# Fitting a minibinder to a DUF86 protein

A methionine on one of the target's helices is the landmark of this site: a flexible, hydrophobic side chain with arginines close by. The target is a DUF86 domain-containing protein from Actinomycetes, possibly just one domain of it, and the binder has 94 residues.

Target sequence: MSGKELRPDRHALLELDALLDQIARRRDAGNRTRYDTDADYRWVLHRLWIAVGNEAHAYTEAAGLHPLKVQPWGTLYRLRNVIAHTRLPDIDEDHVWRMTVMRLDSLRDTVRKHLN

Starting binder: MDDPNLSNPKDRAVYDAFQLAHRVADEVPDEDQIPEYVELAMDVAVDALLAHSDLVTDDEIVRYTAMAAKVSKLGADIDEDEVRRRYARARRRR

Modelled complex:
């Protein structure tokens, strides 16, 4: 047992790192056409982005940060809220896919910097 | 950009411009400064893409810069005319 592994803010960052790795593996195994045509692939990515936003929120709570004002955590929590509360046909799938392919690596770097 | 091929020089140039813009936007110290940092991120993206003007057209620089700003701010509307003004300023500096 380690006292560092029990801290809630560090625990949230470790979960974020693992979830972003999961998204990265699925990004690497797919493409935009699969995202558009394979609902199982798309919905797993939706669920993973929801989990990322939930852990970003958990991090801000544990760190005493505002959940929407401090980036990138605010962006991740807003994305979670959009995916979780928007009717499926109305979800901006271009945005979700572009987060997955264009923003993911910078998010992974930021999480890892906070883990030190 | 939907399926970037990072071995392709054009795709790599666009991808790198997005990463630079995202890092700027993610460093905003508080919510009141988000618009200012998104504008700085747009300027950084325009400058990065102009360095590869042999690979991207003027219209592509405007469109990719708007996309980078949108992804940085999660769905905020980005005025392409504003991006064109930033592009024109950046081009005059070169």
């Amino acid at each position: 047992m380690s006292g560092k592994e029990l801290r809630p803010d560090r625990h949230a960052l470790l979960e974020l790192d693992a979830l972003l790795d999961q998204i990265a593996r699925r990004r690497d195994a797919g493409n935009r056409t699969r995202y558009d045509t394979d609902a199982d692939y798309r919905w797993v990515l939706h669920r993973l982005w929801i989990a990322v936003g939930n852990e970003a929120h958990a991090y801000t709570e544990a760190a005493g940060l505002h959940p929407l004002k401090v980036q990138p955590w605010g962006t991740l929590y807003r994305l979670r809220n959009v995916i979780a509360h928007t009717r499926l046909p109305d979800i901006d799938e271009d945005h979700v896919w572009r987060m997955t392919v264009m923003r993911l690596d910078s998010l992974r770097d930021t999480v890892r910097k906070h883990l030190n | 950009m939907d399926d970037p091929n990072l071995s392709n020089p054009k795709d790599r140039a666009v991808y790198d411009a997005f990463q630079l813009a995202h890092r700027v936007a993610d460093e905003v110290p508080d919510e009141d400064q988000i618009p200012e940092y998104v504008e700085l991120a747009m300027d950084v993206a325009v400058d990065a893409l102009l360095a590869h003007s042999d690979l991207v057209t003027d219209d592509e620089i405007v469109r990719y810069t708007a996309m980078a700003a949108k992804v940085s701010k999660l769905g905020a509307d980005i005025d392409e005319d504003e991006v064109r003004r930033r592009y024109a300023r950046a081009r005059r500096r070169r």

That methionine, target Met102, initially touches binder Met1, Tyr15, Phe18 and His22. Around it, binder Asp2 forms salt bridges with target Arg32 and Arg98, and binder Asp26 pairs with target Arg103. All structures and binding effects here are computed, and only experiments could confirm them.

Each variant makes one replacement in the parent, meaning the best binder design so far.

## 1. p.Lys73Phe

The p.Lys73Phe variant's predicted affinity rises far above the parent's. Neither side chain holds a steady target contact from this binder loop, so direct contacts don't explain the gain. Elsewhere, binder Pro4 now meets target Met102, and the backbone of binder Ser72 hydrogen bonds to target Arg103, suggesting that the binder settles differently. Phe73 is carried forward.

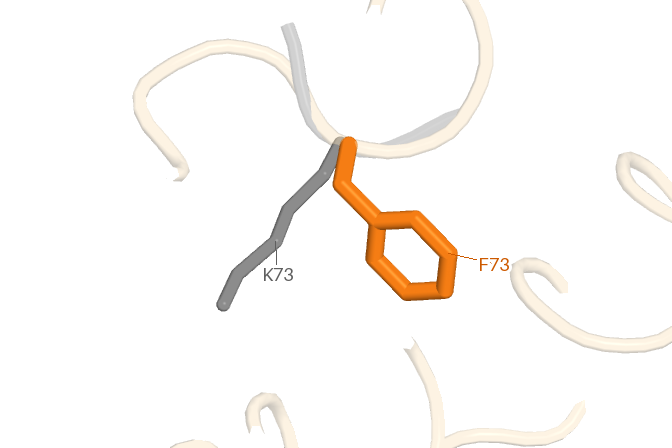
Binder p.Lys73Phe, with the old side chain gray and the new one orange; target residues, blue in close-ups, are too distant to appear here. The close-ups each come from a single predicted structure, whose polar contacts are dashed; only those that persist from model to model count as bonds in the text.

## 2. p.Asp3Glu

All told, the p.Asp3Glu variant is predicted to bind much more weakly. In the binder's N-terminal loop, Asp3 rests against target Asn31 and Arg32 and hydrogen bonds to the latter's backbone. Glutamate keeps the Arg32 interactions but loses Asn31, while binder Asp2 gains packing with target Trp97. The charge is unchanged, so the extra length is the likely problem. Asp3 stays.

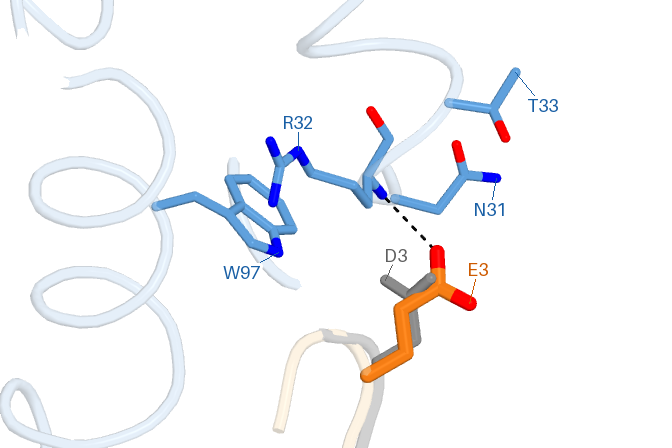
Binder p.Asp3Glu with target Asn31, Arg32, Thr33 and Trp97.

## 3. p.Phe18Tyr

The replacement p.Phe18Tyr leaves the design a weaker predicted binder. Either ring lies against target Met102 from binder helix 1, so the contacts offer no explanation. The added hydroxyl finds no target partner, and the parent keeps Phe18.

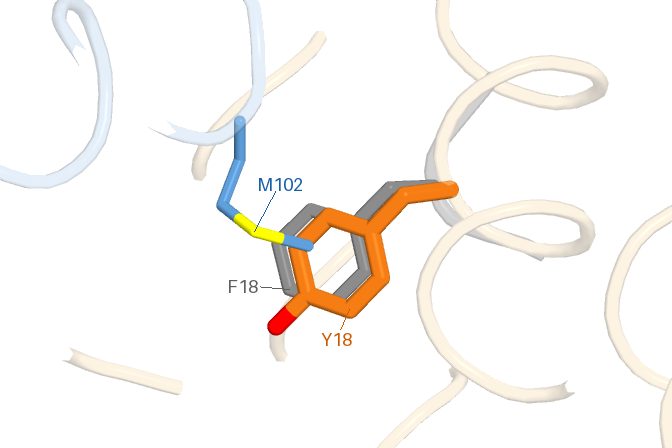
Binder p.Phe18Tyr beside target Met102.

## 4. p.Leu74Val

The p.Leu74Val variant's modelled affinity climbs above the parent's. Leucine in this binder loop touches target Arg78, Leu79 and His95; valine keeps them all and adds target Met99. Its compact, branched side chain may let the loop sit more snugly.

The backbones of binder Met1 and Lys70 also gain hydrogen bonds to target Arg98 and His95, respectively, although binder Ser72 loses its bond to target Arg103. Val74 joins the parent.

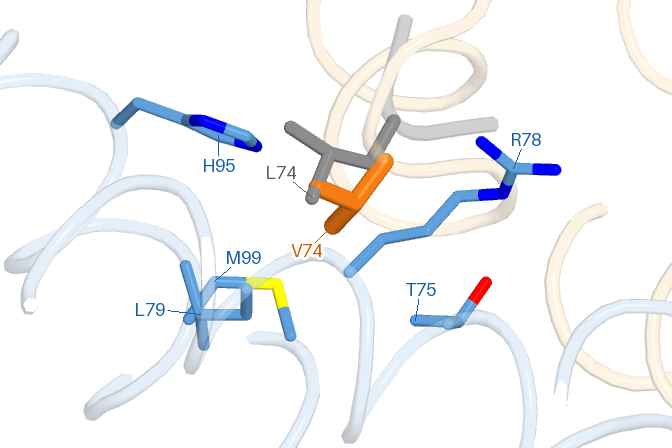
Binder p.Leu74Val among target Thr75, Arg78, Leu79, His95 and Met99.

## 5. p.Phe18Tyr

Tried on the Val74 parent, p.Phe18Tyr is predicted to bind about as well as that parent. Both rings again contact target Met102, and nothing in the contacts says why the earlier penalty disappears. The hydroxyl brings no computed benefit in either background, so Phe18 remains.

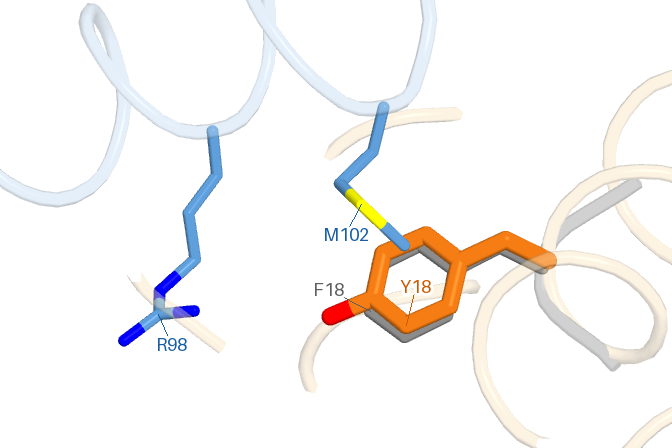
Binder p.Phe18Tyr with target Arg98 and Met102.

## 6. p.Ser72Ala

With p.Ser72Ala, the design becomes a weaker binder in the model. This helix 3 position hydrogen bonds to target Thr75 through its backbone, which alanine does too. Farther away, binder Met1 loses its bond to target Arg98 and binder His22 leaves target Ser106, though binder Asp3 regains packing with target Arg32. The serine hydroxyl may help hold the binder's local shape, and Ser72 is retained.

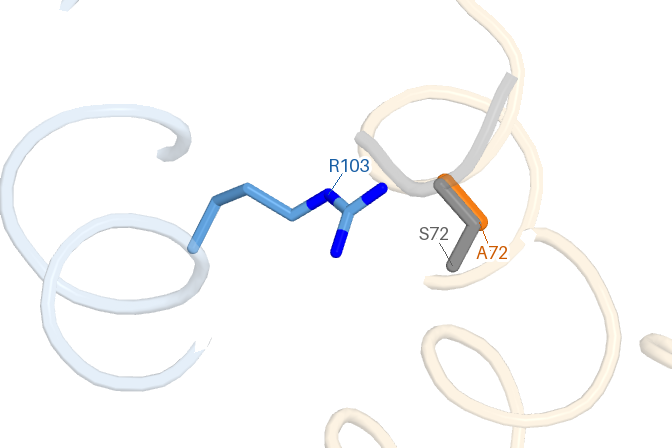
Binder p.Ser72Ala near target Arg103.

## 7. p.Val71Leu

The p.Val71Leu variant's affinity is expected to exceed the parent's. From binder helix 3, valine contacts target Arg98 and Met99, with a backbone hydrogen bond to target Arg103. Leucine preserves these and also reaches target Met102, plausibly burying more hydrophobic surface. Binder Asp2 also gains packing with target Trp97 and no longer sits near the like-charged target Asp94. Leu71 is carried forward.

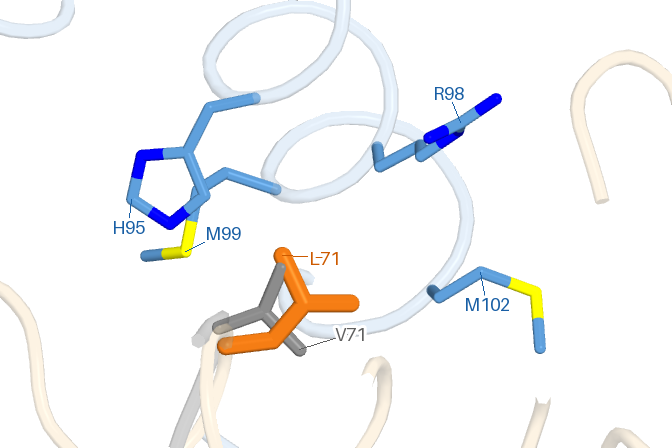
Binder p.Val71Leu with target His95, Arg98, Met99 and Met102.

## 8. p.Leu71Phe

Overall, the p.Leu71Phe variant is computed to bind far more weakly. The ring touches target His95 and Arg98 but gives up both methionines and the backbone bond to target Arg103. Binder Asp26 also loses its hydrogen bond to target Thr110. A rigid, bulky ring apparently cannot fit where leucine does, so Leu71 stays.

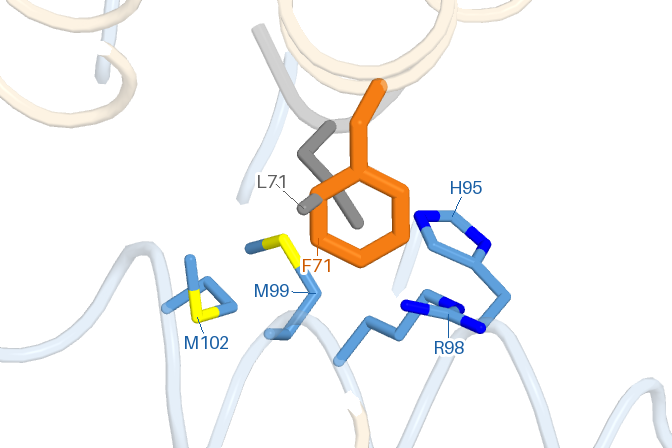
Binder p.Leu71Phe with target His95, Arg98, Met99 and Met102.

## 9. p.Lys70Arg

The replacement p.Lys70Arg leaves an equally good predicted binder. In binder helix 3, Lys70 hydrogen bonds through its backbone to target His95, whereas arginine only grazes that residue. The bond seems dispensable, and with nothing gained, the parent keeps lysine.

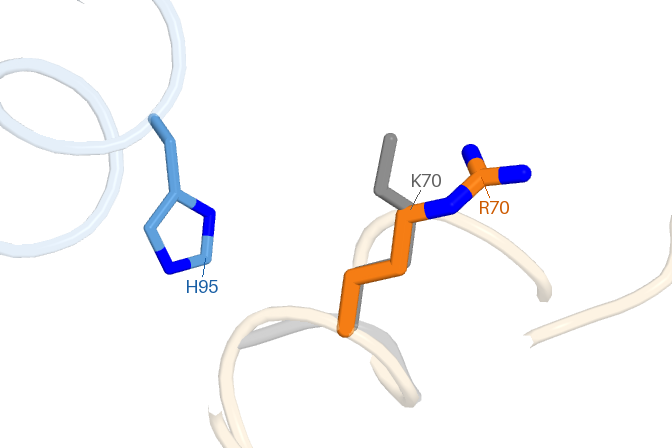
Binder p.Lys70Arg beside target His95.

## 10. p.Leu71Ala

The p.Leu71Ala variant's predicted affinity sinks far below the parent's. Alanine retains contact with target Arg98 and the backbone bond to target Arg103, but reaches neither Met99 nor Met102. Binder Asp2 also loses its salt bridge to target Arg98. Together with valine and phenylalanine, this suggests that the position needs a side chain shaped to meet both target methionines. Leu71 remains.

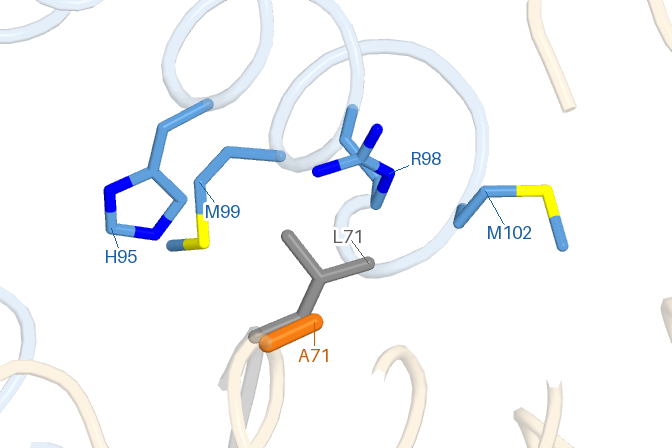
Binder p.Leu71Ala with target His95, Arg98, Met99 and Met102.

## 11. p.Ile34Val

All told, the p.Ile34Val variant is expected to bind much like the parent. Isoleucine in binder helix 2 just brushes target Gln71, and valine is similarly marginal against target Lys69 and Gln71. Trimming a carbon here probably sacrifices little packing. The parent is unchanged.

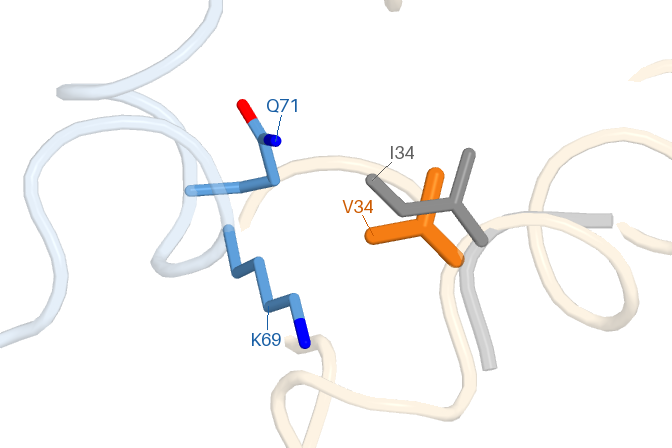
Binder p.Ile34Val near target Lys69 and Gln71.

## 12. p.Lys70Leu

With p.Lys70Leu, the design remains about as good a binder in the model. Like arginine, leucine trades the backbone bond to target His95 for a glancing touch. It also removes the positive charge, which therefore appears unimportant here. Lys70 stays.

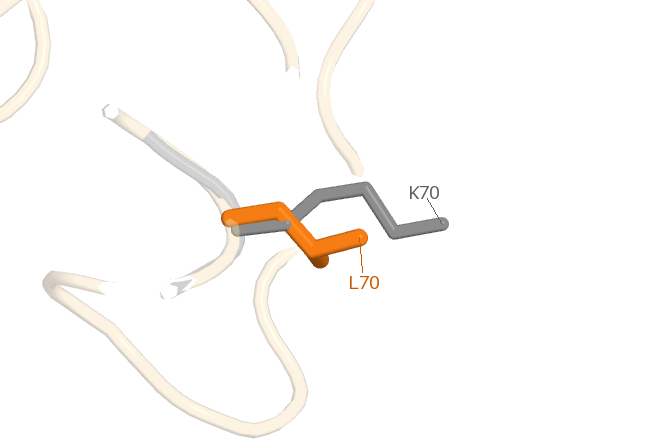
Binder p.Lys70Leu, with no target residue near enough to draw.

## 13. p.Tyr15Phe

The p.Tyr15Phe variant's computed affinity stays level with the parent's. Removing the hydroxyl from this helix 1 residue costs a hydrogen bond to target Asp105, but the ring still covers target Met102. Water competes for such bonds, which may explain why this one adds so little. Tyr15 is kept.

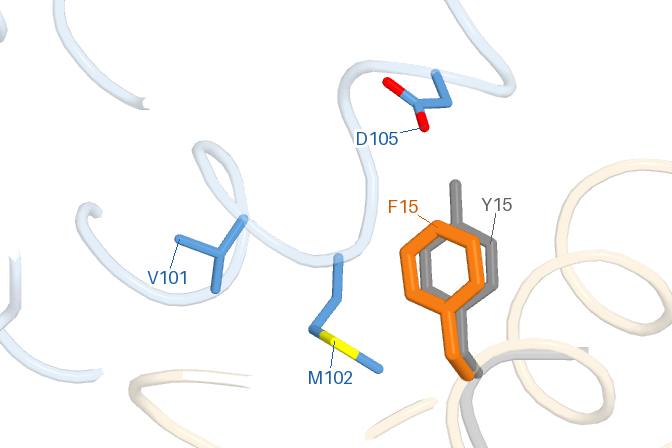
Binder p.Tyr15Phe with target Val101, Met102 and Asp105.

## 14. p.Met42Ile

On balance, the p.Met42Ile variant is predicted to bind no differently. Neither residue makes lasting target contact from binder helix 2, and the binder seems to tolerate this hydrophobic exchange. Met42 remains.

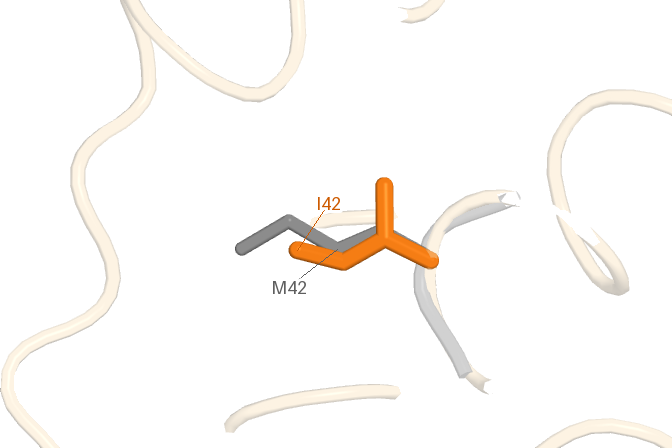
Binder p.Met42Ile, with no target residue close enough to show.

## 15. p.Asp26Asn

The replacement p.Asp26Asn leaves predicted binding about where it was. Aspartate in binder helix 1 touches target Pro72, forms a salt bridge with Arg103 and hydrogen bonds to Thr110. Asparagine keeps those target partners, turning the salt bridge into a hydrogen bond, and adds a bond to the backbone of target Ser106. These neutral bonds may offset the lost charge. The parent retains Asp26.

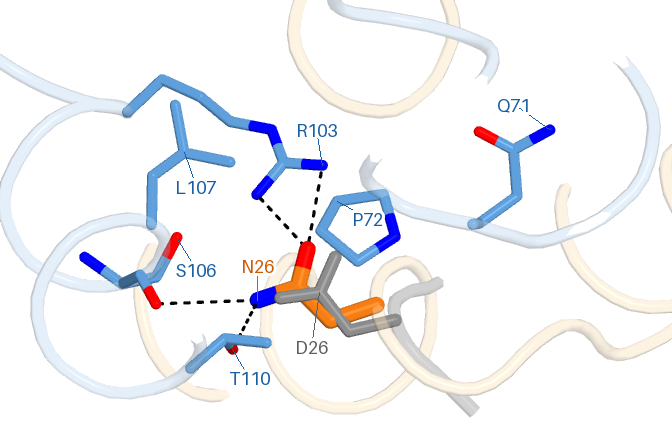
Binder p.Asp26Asn with target residues including Pro72, Arg103, Ser106 and Thr110.

## 16. p.Val74Pro

The p.Val74Pro variant's modelled affinity falls below the parent's. In this parent, valine nestles among target Thr75, Arg78, Leu79, His95 and Met99, and its backbone hydrogen bonds to Thr75. Proline loses that bond and touches only Thr75 and Arg78. Its ring restricts the backbone and removes the amide hydrogen, either of which could spoil the loop's fit. Val74 stays.

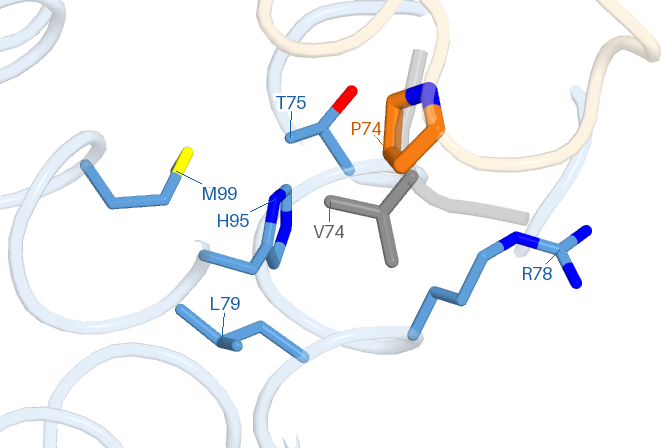
Binder p.Val74Pro among target Thr75, Arg78, Leu79, His95 and Met99.

## What this target wants

The best design is variant 7, which combines p.Lys73Phe, p.Leu74Val and p.Val71Leu and is predicted to bind far better than the starting binder.

Final binder: MDDPNLSNPKDRAVYDAFQLAHRVADEVPDEDQIPEYVELAMDVAVDALLAHSDLVTDDEIVRYTAMAAKLSFVGADIDEDEVRRRYARARRRR

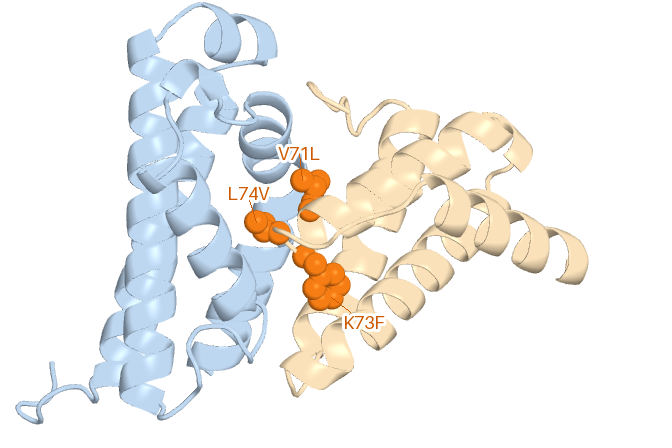
The final complex, with the target pale blue, the binder pale orange and side chains that differ from the start as orange spheres.

The predictions favor well-fitted aliphatic side chains against the target's methionines: leucine at binder position 71 to span target Met99 and Met102, and valine at 74 to meet target Leu79, His95 and Met99. They also strongly favor phenylalanine over lysine at 73. That ring touches target Gln71 in the final model, although its benefit appears without any steady contact.

Elsewhere on the binder, they favor keeping the short Asp3 beside target Asn31 and Arg32, and serine at 72. Rings at binder positions 15 and 18 cover target Met102 with no apparent need for hydroxyls, and position 26 accepts either aspartate or asparagine. Binder positions 34, 42 and 70 tolerate the replacements tried.

The models argue most strongly against alanine or phenylalanine at binder position 71 and glutamate at 3, and also against proline at 74 and alanine at 72.